# Nanobody variants against a putative Nocardioides endonuclease

A protein surface that mixes greasy and charged side chains poses a chemical problem: a binder has to shield the nonpolar parts from water without burying polar groups that have no partner. The site on this putative endonuclease from Nocardioides posed that problem for a nanobody (VHH).

Target sequence: MAYTYMLLCADRTLYVGSTTDLERRMTEHRVGLGSEYTRHRLPVQLVWYEQYDNVEHAFMREKQIQNWSRAKRLALIRGNLGELPRLANTSTTPHP

Starting nanobody: QVQLVESGGGLVQPGGSLRLSCAASGFLFKFDTMNWVRQPPGKGLEWVSDISAWGDIITYADSVEGRFTIIRDNDKKMVYLQMTSLKTEDTAVYYCARGFVLRLPGRAIRFLSYEGQGTQVTVSS

A model of the two together, with the target as the first chain:
């Protein structure tokens, strides 16, 4: 089992990573032991992840997403939030 | 299947208290930010509060700060909203939701997804 994930950092940037143990990795990021980038941008919040059977696929996906614009990363996050129409909540997001 | 089931609503007088519950299943609950949103009669959805996966980041709408407390129990996959000092303007259907907040200069965007039927809170004398 492996995961590709994105964190929303305190400076509003999106960090992309991959791991074989998502719970441990999120704990490391929370306490400033995850990466040099995120340790200086705490607190961080997990905002997206995908699971893979193969660690190489998770790593390749990480590298792919790292080449994307912020707008494209946000579109991926927005599309992953459920079966209801995608939401961009500027203050309130009604869904019938 | 992702499910969120809200409960604990009811009729209360102004100044009263209620505790709402949200039972979650079908997703990795412990990694998600969880939210409460509400829909007042004849109005759109209004964000109320959120709590991070570890419970270390909690935010509230200005209108409820100091009166409402959001709580999560990751072992039981539950989210709660403890409401006190209730006002008539708190009357709404309350939903729990998965998602997060993107804060931009001068505004915040809520990326929220909800699945439940909600629970009715009515504050009336």
């Amino acid at each position: 089992m492996a995961y590709t994930y994105m964190l929303l950092c305190a400076d509003r940037t999106l960090y992309v990573g991959s791991t074989t143990d998502l719970e441990r990795r999120m704990t490391e990021h929370r306490v400033g032991l995850g990466s040099e980038y995120t340790r200086h941008r705490l607190p961080v919040q997990l905002v997206w992840y995908e699971q893979y059977d193969n660690v190489e696929h998770a790593f390749m996906r990480e590298k792919q997403i790292q080449n994307w614009s912020r707008a494209k990363r946000l579109a991926l996050i927005r599309g992953n939030l459920g079966e209801l129409p995608r939401l961009a909540n500027t203050s309130t997001t009604p869904h019938p | 299947q992702v499910q969120l089931v809200e409960s604990g609503g009811g009729l209360v007088q102004p100044g009263g208290s209620l505790r709402l519950s949200c039972a979650a299943s079908g997703f990795l609950f412990k990694f998600d930010t969880m939210n409460w949103v509400r829909q007042p009669p004849g109005k759109g959805l209004e964000w109320v509060s959120d709590i991070s996966a570890w419970g270390d980041i909690i935010t509230y709408a200005d209108s409820v700060e100091g009166r409402f407390t959001i709580i999560r129990d990751n072992d039981k996959k539950m989210v709660y909203l403890q409401m006190t000092s209730l006002k008539t303007e708190d009357t709404a259907v309350y939903y729990c939701a998965r998602g997060f907040v993107l804060r931009l200069p001068g505004r915040a965007i809520r990326f929220l997804s909800y699945e439940g039927q909600g629970t009715q809170v009515t504050v009336s004398s």

Every structure and outcome here reflects a computer prediction of the interface, and none was measured at the bench. Residues are numbered sequentially along each chain, without an antibody numbering scheme, and all edits were made in the binder.

Mutant 1. Phe100Leu lowered predicted affinity relative to the start, which remained the running best. The edit swapped an aromatic ring for a smaller, branched side chain, but neither design could be placed reliably on the target, so no contact explained the fall.

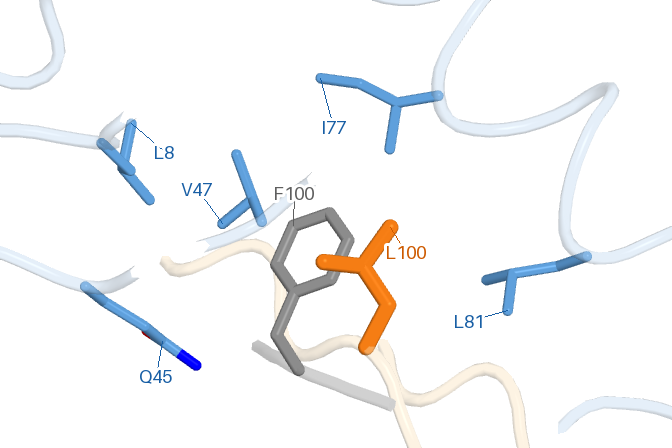
Phe100Leu, with the old side chain in gray, the new one in orange and target residues, including Leu8, Val47 and Ile77, in blue. In every panel, a dashed line is a polar contact in that particular model; some don't hold up in repeat predictions, and the text doesn't count them.

Mutant 2. With Phe100Gln + Ser113Asn, predicted affinity fell, and the start was kept. Both edits introduced polar amides. The binding geometry stayed uncertain, and the cost could not be divided between them.

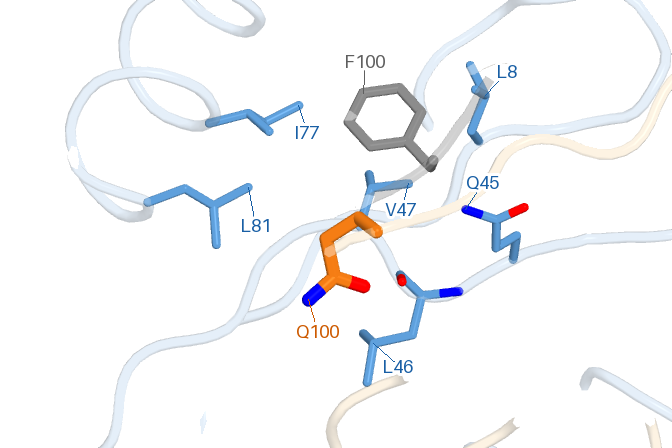
Phe100Gln with target Leu8, Val47, Ile77 and Leu81.

Mutant 3. Asp32Leu raised predicted affinity sharply and became the running best. The binder now took up a well-defined position, with its Leu32 against target Leu46, a strand residue. A carboxylate is costly to bury beside a hydrocarbon, so leucine probably both removed that penalty and supplied a matching nonpolar surface.

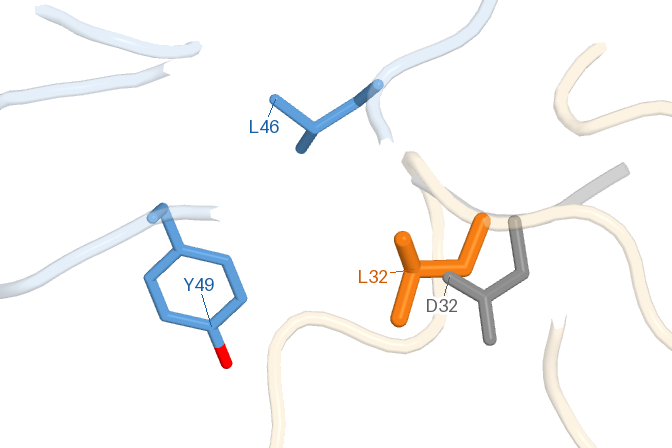
Asp32Leu with target Leu46 and Tyr49.

Mutant 4. Leu32Met left predicted affinity about level, so Leu32 stayed. Methionine only grazed target Leu46, where leucine had rested firmly. This suggested that being uncharged and nonpolar mattered more here than an exact fit.

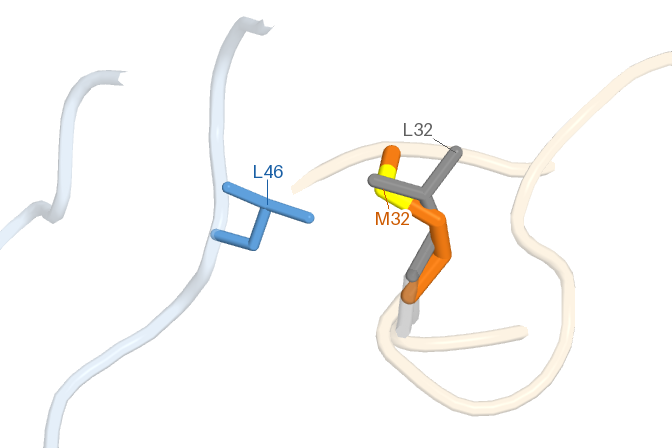
Leu32Met with target Leu46.

Mutant 5. Arg107His brought a rise in predicted affinity and was carried forward. Arginine had only brushed target Asn89 and Thr92, whereas histidine lay against Pro94, and flat rings often pair well with proline. The binder also moved: its Thr33 gained a hydrogen bond to target Gln45, its Val101 lost a backbone bond to that residue, and its Phe31 and Leu104 left target Leu22 and Arg12, respectively. The gain may therefore have reflected the whole rearrangement.

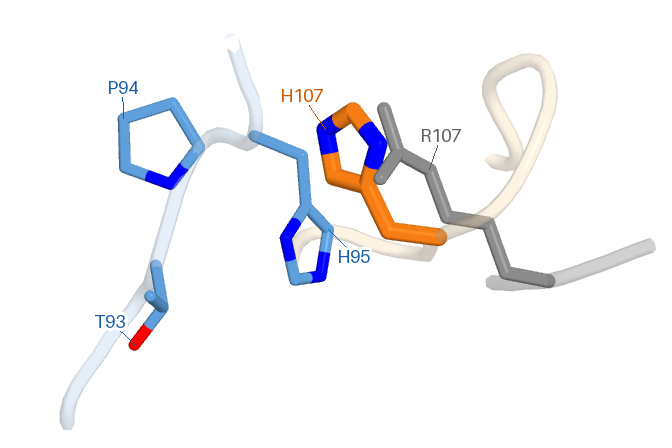
Arg107His with target Thr93, Pro94 and His95, the old binder laid onto the new pose.

Mutant 6. After Thr33Ser, predicted affinity fell, and threonine was retained. Either residue hydrogen-bonded to target Gln45, but the mutant lost the backbone bond from binder Arg103 to target Arg12. Threonine's extra methyl group may have helped to steady the neighboring binder loops.

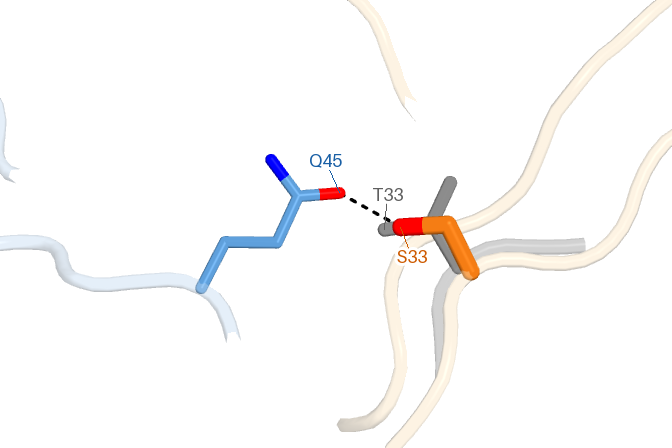
Thr33Ser with target Gln45.

Mutant 7. Ile109Tyr made little difference to predicted affinity and was not kept. Isoleucine had made glancing contact with target Arg78 and Thr92, while tyrosine lay along Thr92, Thr93 and Pro94. Covering more of this loop near the target's C terminus evidently did not guarantee a gain.

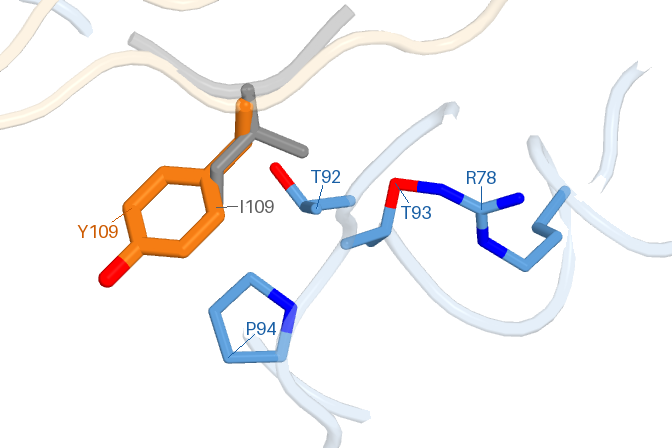
Ile109Tyr with target Arg78, Thr92, Thr93 and Pro94.

Mutant 8. Phe31Trp + Tyr114Leu reduced predicted affinity, and both edits were dropped. Tryptophan kept the contacts with target helix residues Glu23 and Met26, but leucine found no lasting partner where tyrosine had met target Pro85 and Ala88. As the binder shifted, its Val101 gained a backbone hydrogen bond to target Gln45 and its Arg103 lost the one to Arg12. Added bulk at 31, lost packing at 114 or both could have been responsible.

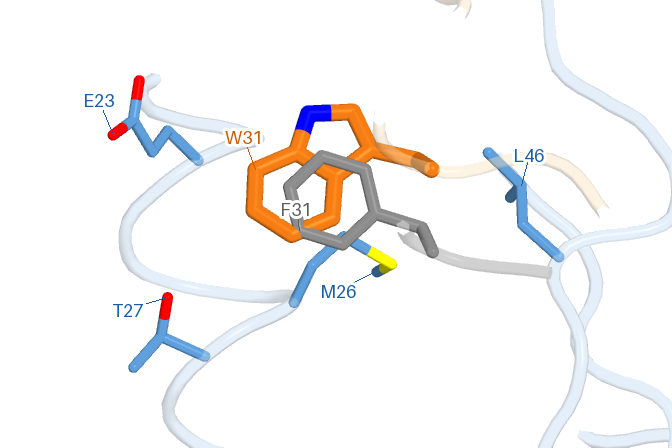
Phe31Trp with target Glu23, Met26, Thr27 and Leu46.

Mutant 9. With Arg103Tyr, predicted affinity held steady, and the running best stood. Both residues hydrogen-bonded to target Arg12 through the binder's backbone, which probably explained why such different side chains were interchangeable.

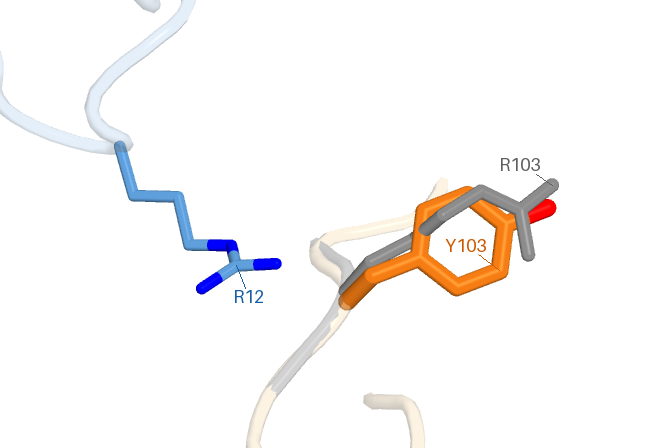
Arg103Tyr with target Arg12.

Mutant 10. Tyr114Lys caused predicted affinity to fall and was discarded. Lysine rested on target Leu84 in place of Pro85 and Ala88, and the binder settled differently. Its Thr59 reached target Pro94, while its Glu65 and Val101 backbone hydrogen-bonded to target His95 and Gln45, respectively. In exchange, binder Thr33 lost its bond to Gln45 and binder Phe111 left target Arg78. The new contacts apparently did not repay those given up.

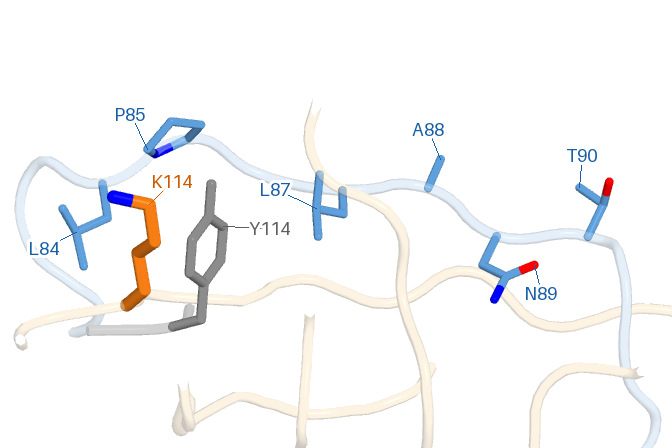
Tyr114Lys with target Leu84, Pro85, Leu87 and Ala88.

Mutant 11. For Leu28Val + Gly99Trp, predicted affinity fell steeply, and neither edit was kept. Binder Leu28 had nestled against target Leu22 and Tyr49, with a backbone hydrogen bond to the latter, and Gly99 had just reached target Leu81. The mutant had no dependable placement. Valine may have been too short, or tryptophan too large for a space that held glycine, but the pair did not separate these possibilities.

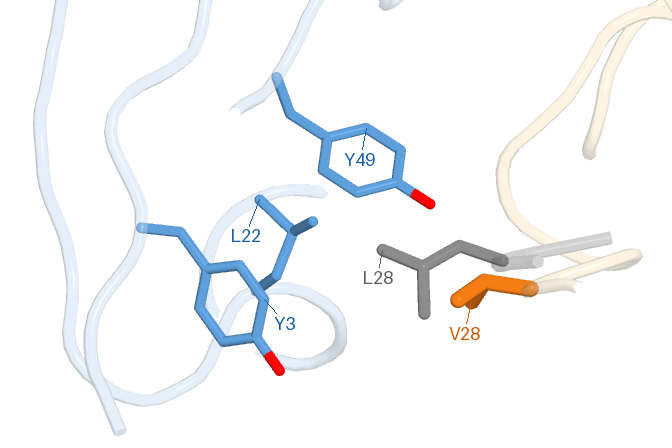
Leu28Val with target Tyr3, Leu22 and Tyr49.

Mutant 12. Phe100Tyr produced a large fall in predicted affinity, so phenylalanine stayed. Tyrosine still met target Leu8, Val47 and Ile77 and added Leu81, while the repositioned binder gained a backbone hydrogen bond from its Val101 to target Gln45. The contacts alone did not explain the loss. A plausible cause was the burial of a hydroxyl among side chains that cannot hydrogen-bond to it.

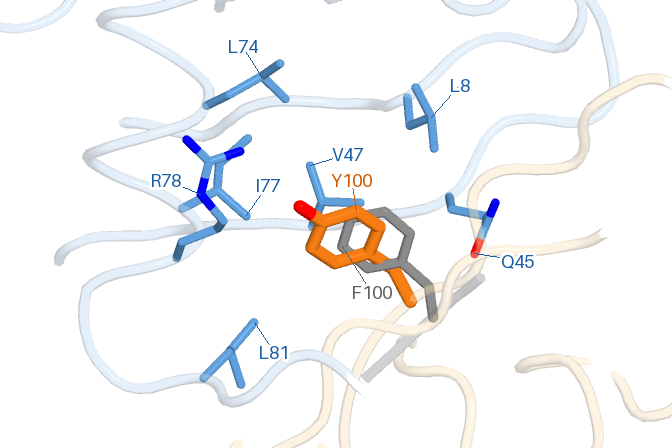
Phe100Tyr with target Leu8, Val47, Ile77 and Leu81, the old binder laid onto the new pose.

Mutant 13. Arg103Lys left predicted affinity essentially unchanged and was not adopted. The backbone hydrogen bond to target Arg12 persisted, and binder Phe31 picked up target Leu22. As with tyrosine, the main chain seemed to do the work at position 103.

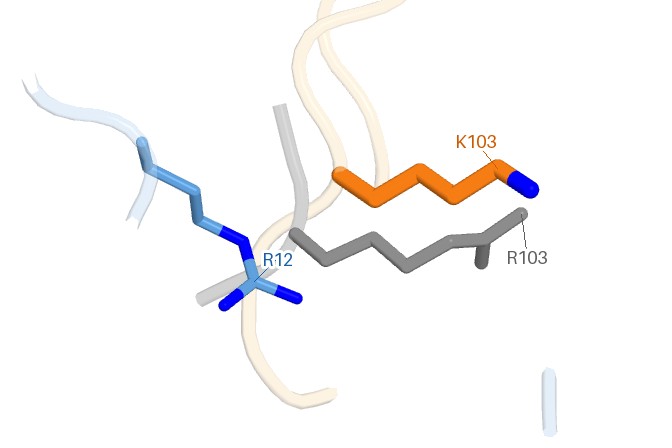
Arg103Lys with target Arg12.

Mutant 14. With Arg110Tyr, predicted affinity rose, giving a new running best. Arginine had skimmed target Thr90 and Thr92, whereas tyrosine sat against the loop residue Leu87. The binder adjusted its position, bringing its Phe31 onto target Leu22. An aromatic face probably suited this nonpolar neighbor better than a flexible, charged side chain did.

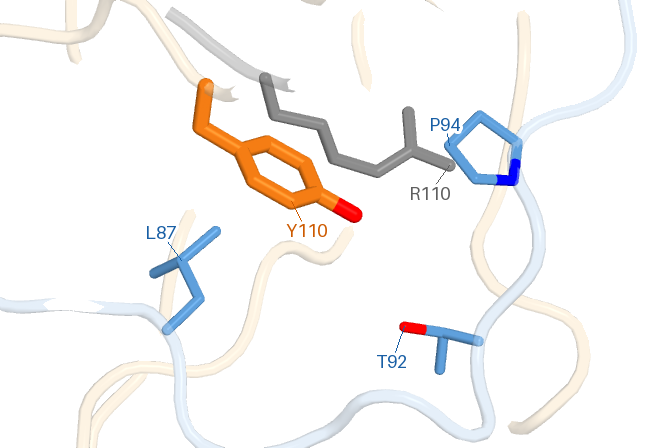
Arg110Tyr with target Leu87, Thr92 and Pro94.

Mutant 15. Phe100Leu, now made in the updated running best, lowered predicted affinity greatly and was rejected. Phenylalanine had spanned target Leu8 and Val47 on the strands and Ile77 on a helix, but leucine held only Val47. The binder shifted, and its Phe31 lost target Leu22. Leucine appeared too small to cover this patch, despite being nonpolar.

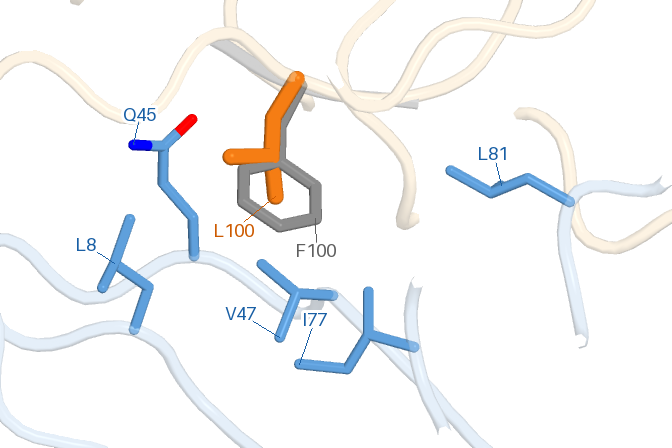
Phe100Leu with target Leu8, Val47, Ile77 and Leu81.

Mutant 16. Phe31Leu + Ile109Glu raised predicted affinity, and both edits entered the running best. Leu31 kept target Leu22, Glu23 and Met26 and added Leu46. Glu109 had no stable partner, where isoleucine had lightly touched target Arg78. In the altered pose, binder Leu45 lost a backbone-to-backbone hydrogen bond with target Ala88, and binder Tyr110 came off Leu87. Leucine may have fitted better between helix and strand, and glutamate may have suited an exposed position, but neither edit was tested alone.

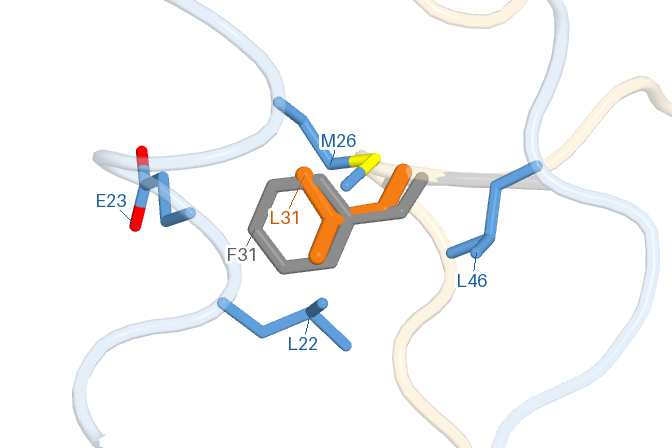
Phe31Leu with target Leu22, Glu23, Met26 and Leu46.

Mutant 17. Ala108Ser had no clear effect on predicted affinity, so alanine remained. The binder moved, and serine did not maintain alanine's contact with target Pro94. That small contact was probably dispensable.

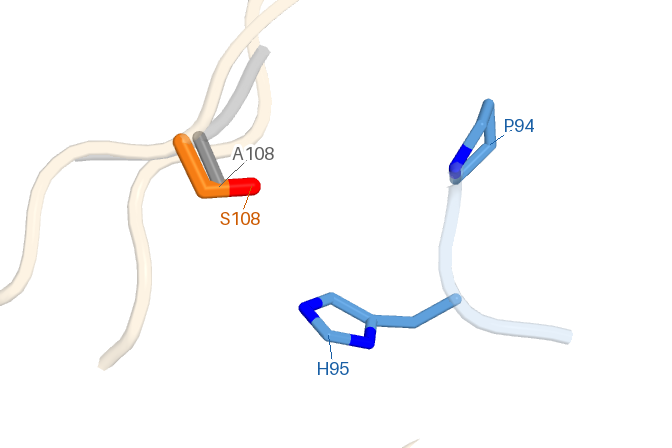
Ala108Ser with target Pro94 and His95.

Mutant 18. After Tyr114Phe, predicted affinity was about the same, and tyrosine was retained. The ring changed partners from target Leu87 to Leu84, while binder Tyr110 and Leu112 gained contacts with Leu87 and Leu84, respectively. Set beside the lysine result, this suggested that the ring mattered more than its hydroxyl.

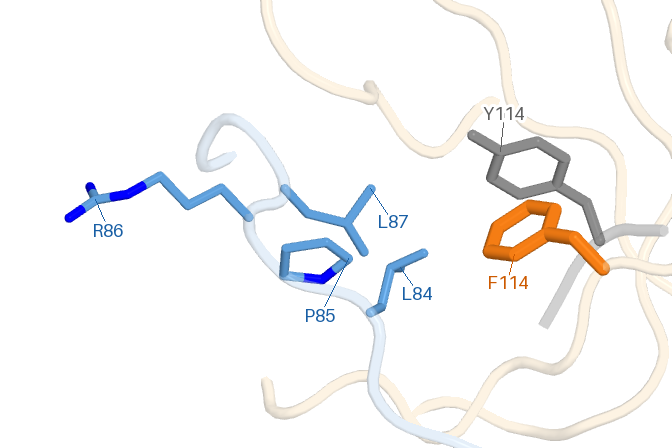
Tyr114Phe with target Leu84, Pro85, Arg86 and Leu87.

Mutant 19. Phe27Trp + Phe100Arg sent predicted affinity far down and was set aside. Binder Phe27 had made only marginal contact with target Tyr49, while Phe100 had covered Leu8, Val47 and Ile77. The mutant could no longer be positioned with confidence. A charge at that greasy patch was the likelier cause, given the other results at 100, although tryptophan may have contributed.

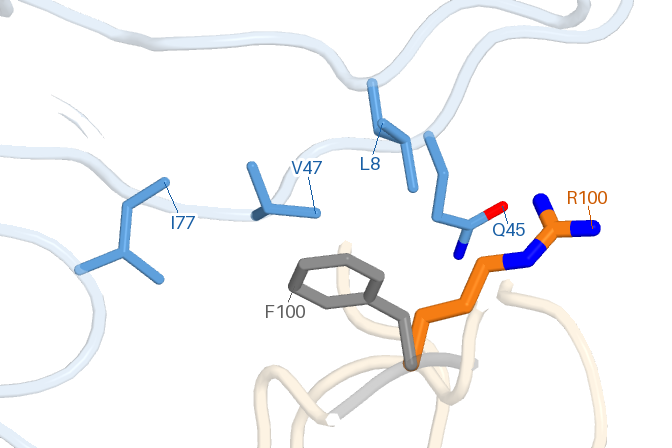
Phe100Arg with target Leu8, Gln45, Val47 and Ile77.

The best design overall was mutant 16, which carried Phe31Leu + Asp32Leu + Arg107His + Ile109Glu + Arg110Tyr. Its interface was confidently modelled, and its predicted affinity was far above that of the start.

Final nanobody: QVQLVESGGGLVQPGGSLRLSCAASGFLFKLLTMNWVRQPPGKGLEWVSDISAWGDIITYADSVEGRFTIIRDNDKKMVYLQMTSLKTEDTAVYYCARGFVLRLPGHAEYFLSYEGQGTQVTVSS

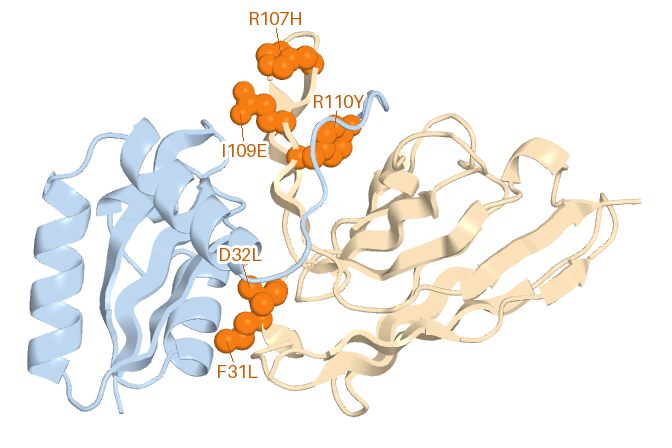
The whole final complex, with the target in pale blue, the binder in pale orange and the side chains that differ from the start as orange spheres.

Above all, the predictions favored well-fitted nonpolar side chains over the target's strands and adjoining helices. That meant phenylalanine at binder position 100, against target Leu8, Val47 and Ile77, and leucine or methionine at 32, beside target Leu46. Binder Leu28 and Leu31 extended this cover to target Leu22, Met26 and Tyr49, although both positions were varied only in paired edits.

Toward the target's C terminus, the predictions preferred histidine at binder position 107 and tyrosine at 110 over arginine, along with an aromatic ring at 114. The contacts at 107 and 110 changed with the pose, and Tyr110 ended up hydrogen-bonded to the backbone of target Thr92. Threonine was preferred to serine at 33, opposite target Gln45. Binder Lys30 and Asp56 formed salt bridges with target Glu23 and Arg30, and binder Phe111 lay on target Leu74 and Arg78, but these were never varied. Positions 103, 108 and 109 tolerated the replacements tried.

The predictions disfavored aspartate at 32, lysine at 114, valine at 28 combined with tryptophan at 99, and every mutant that replaced Phe100, even one that added only a hydroxyl. Matching the chemistry of each patch appeared to matter more than adding contacts.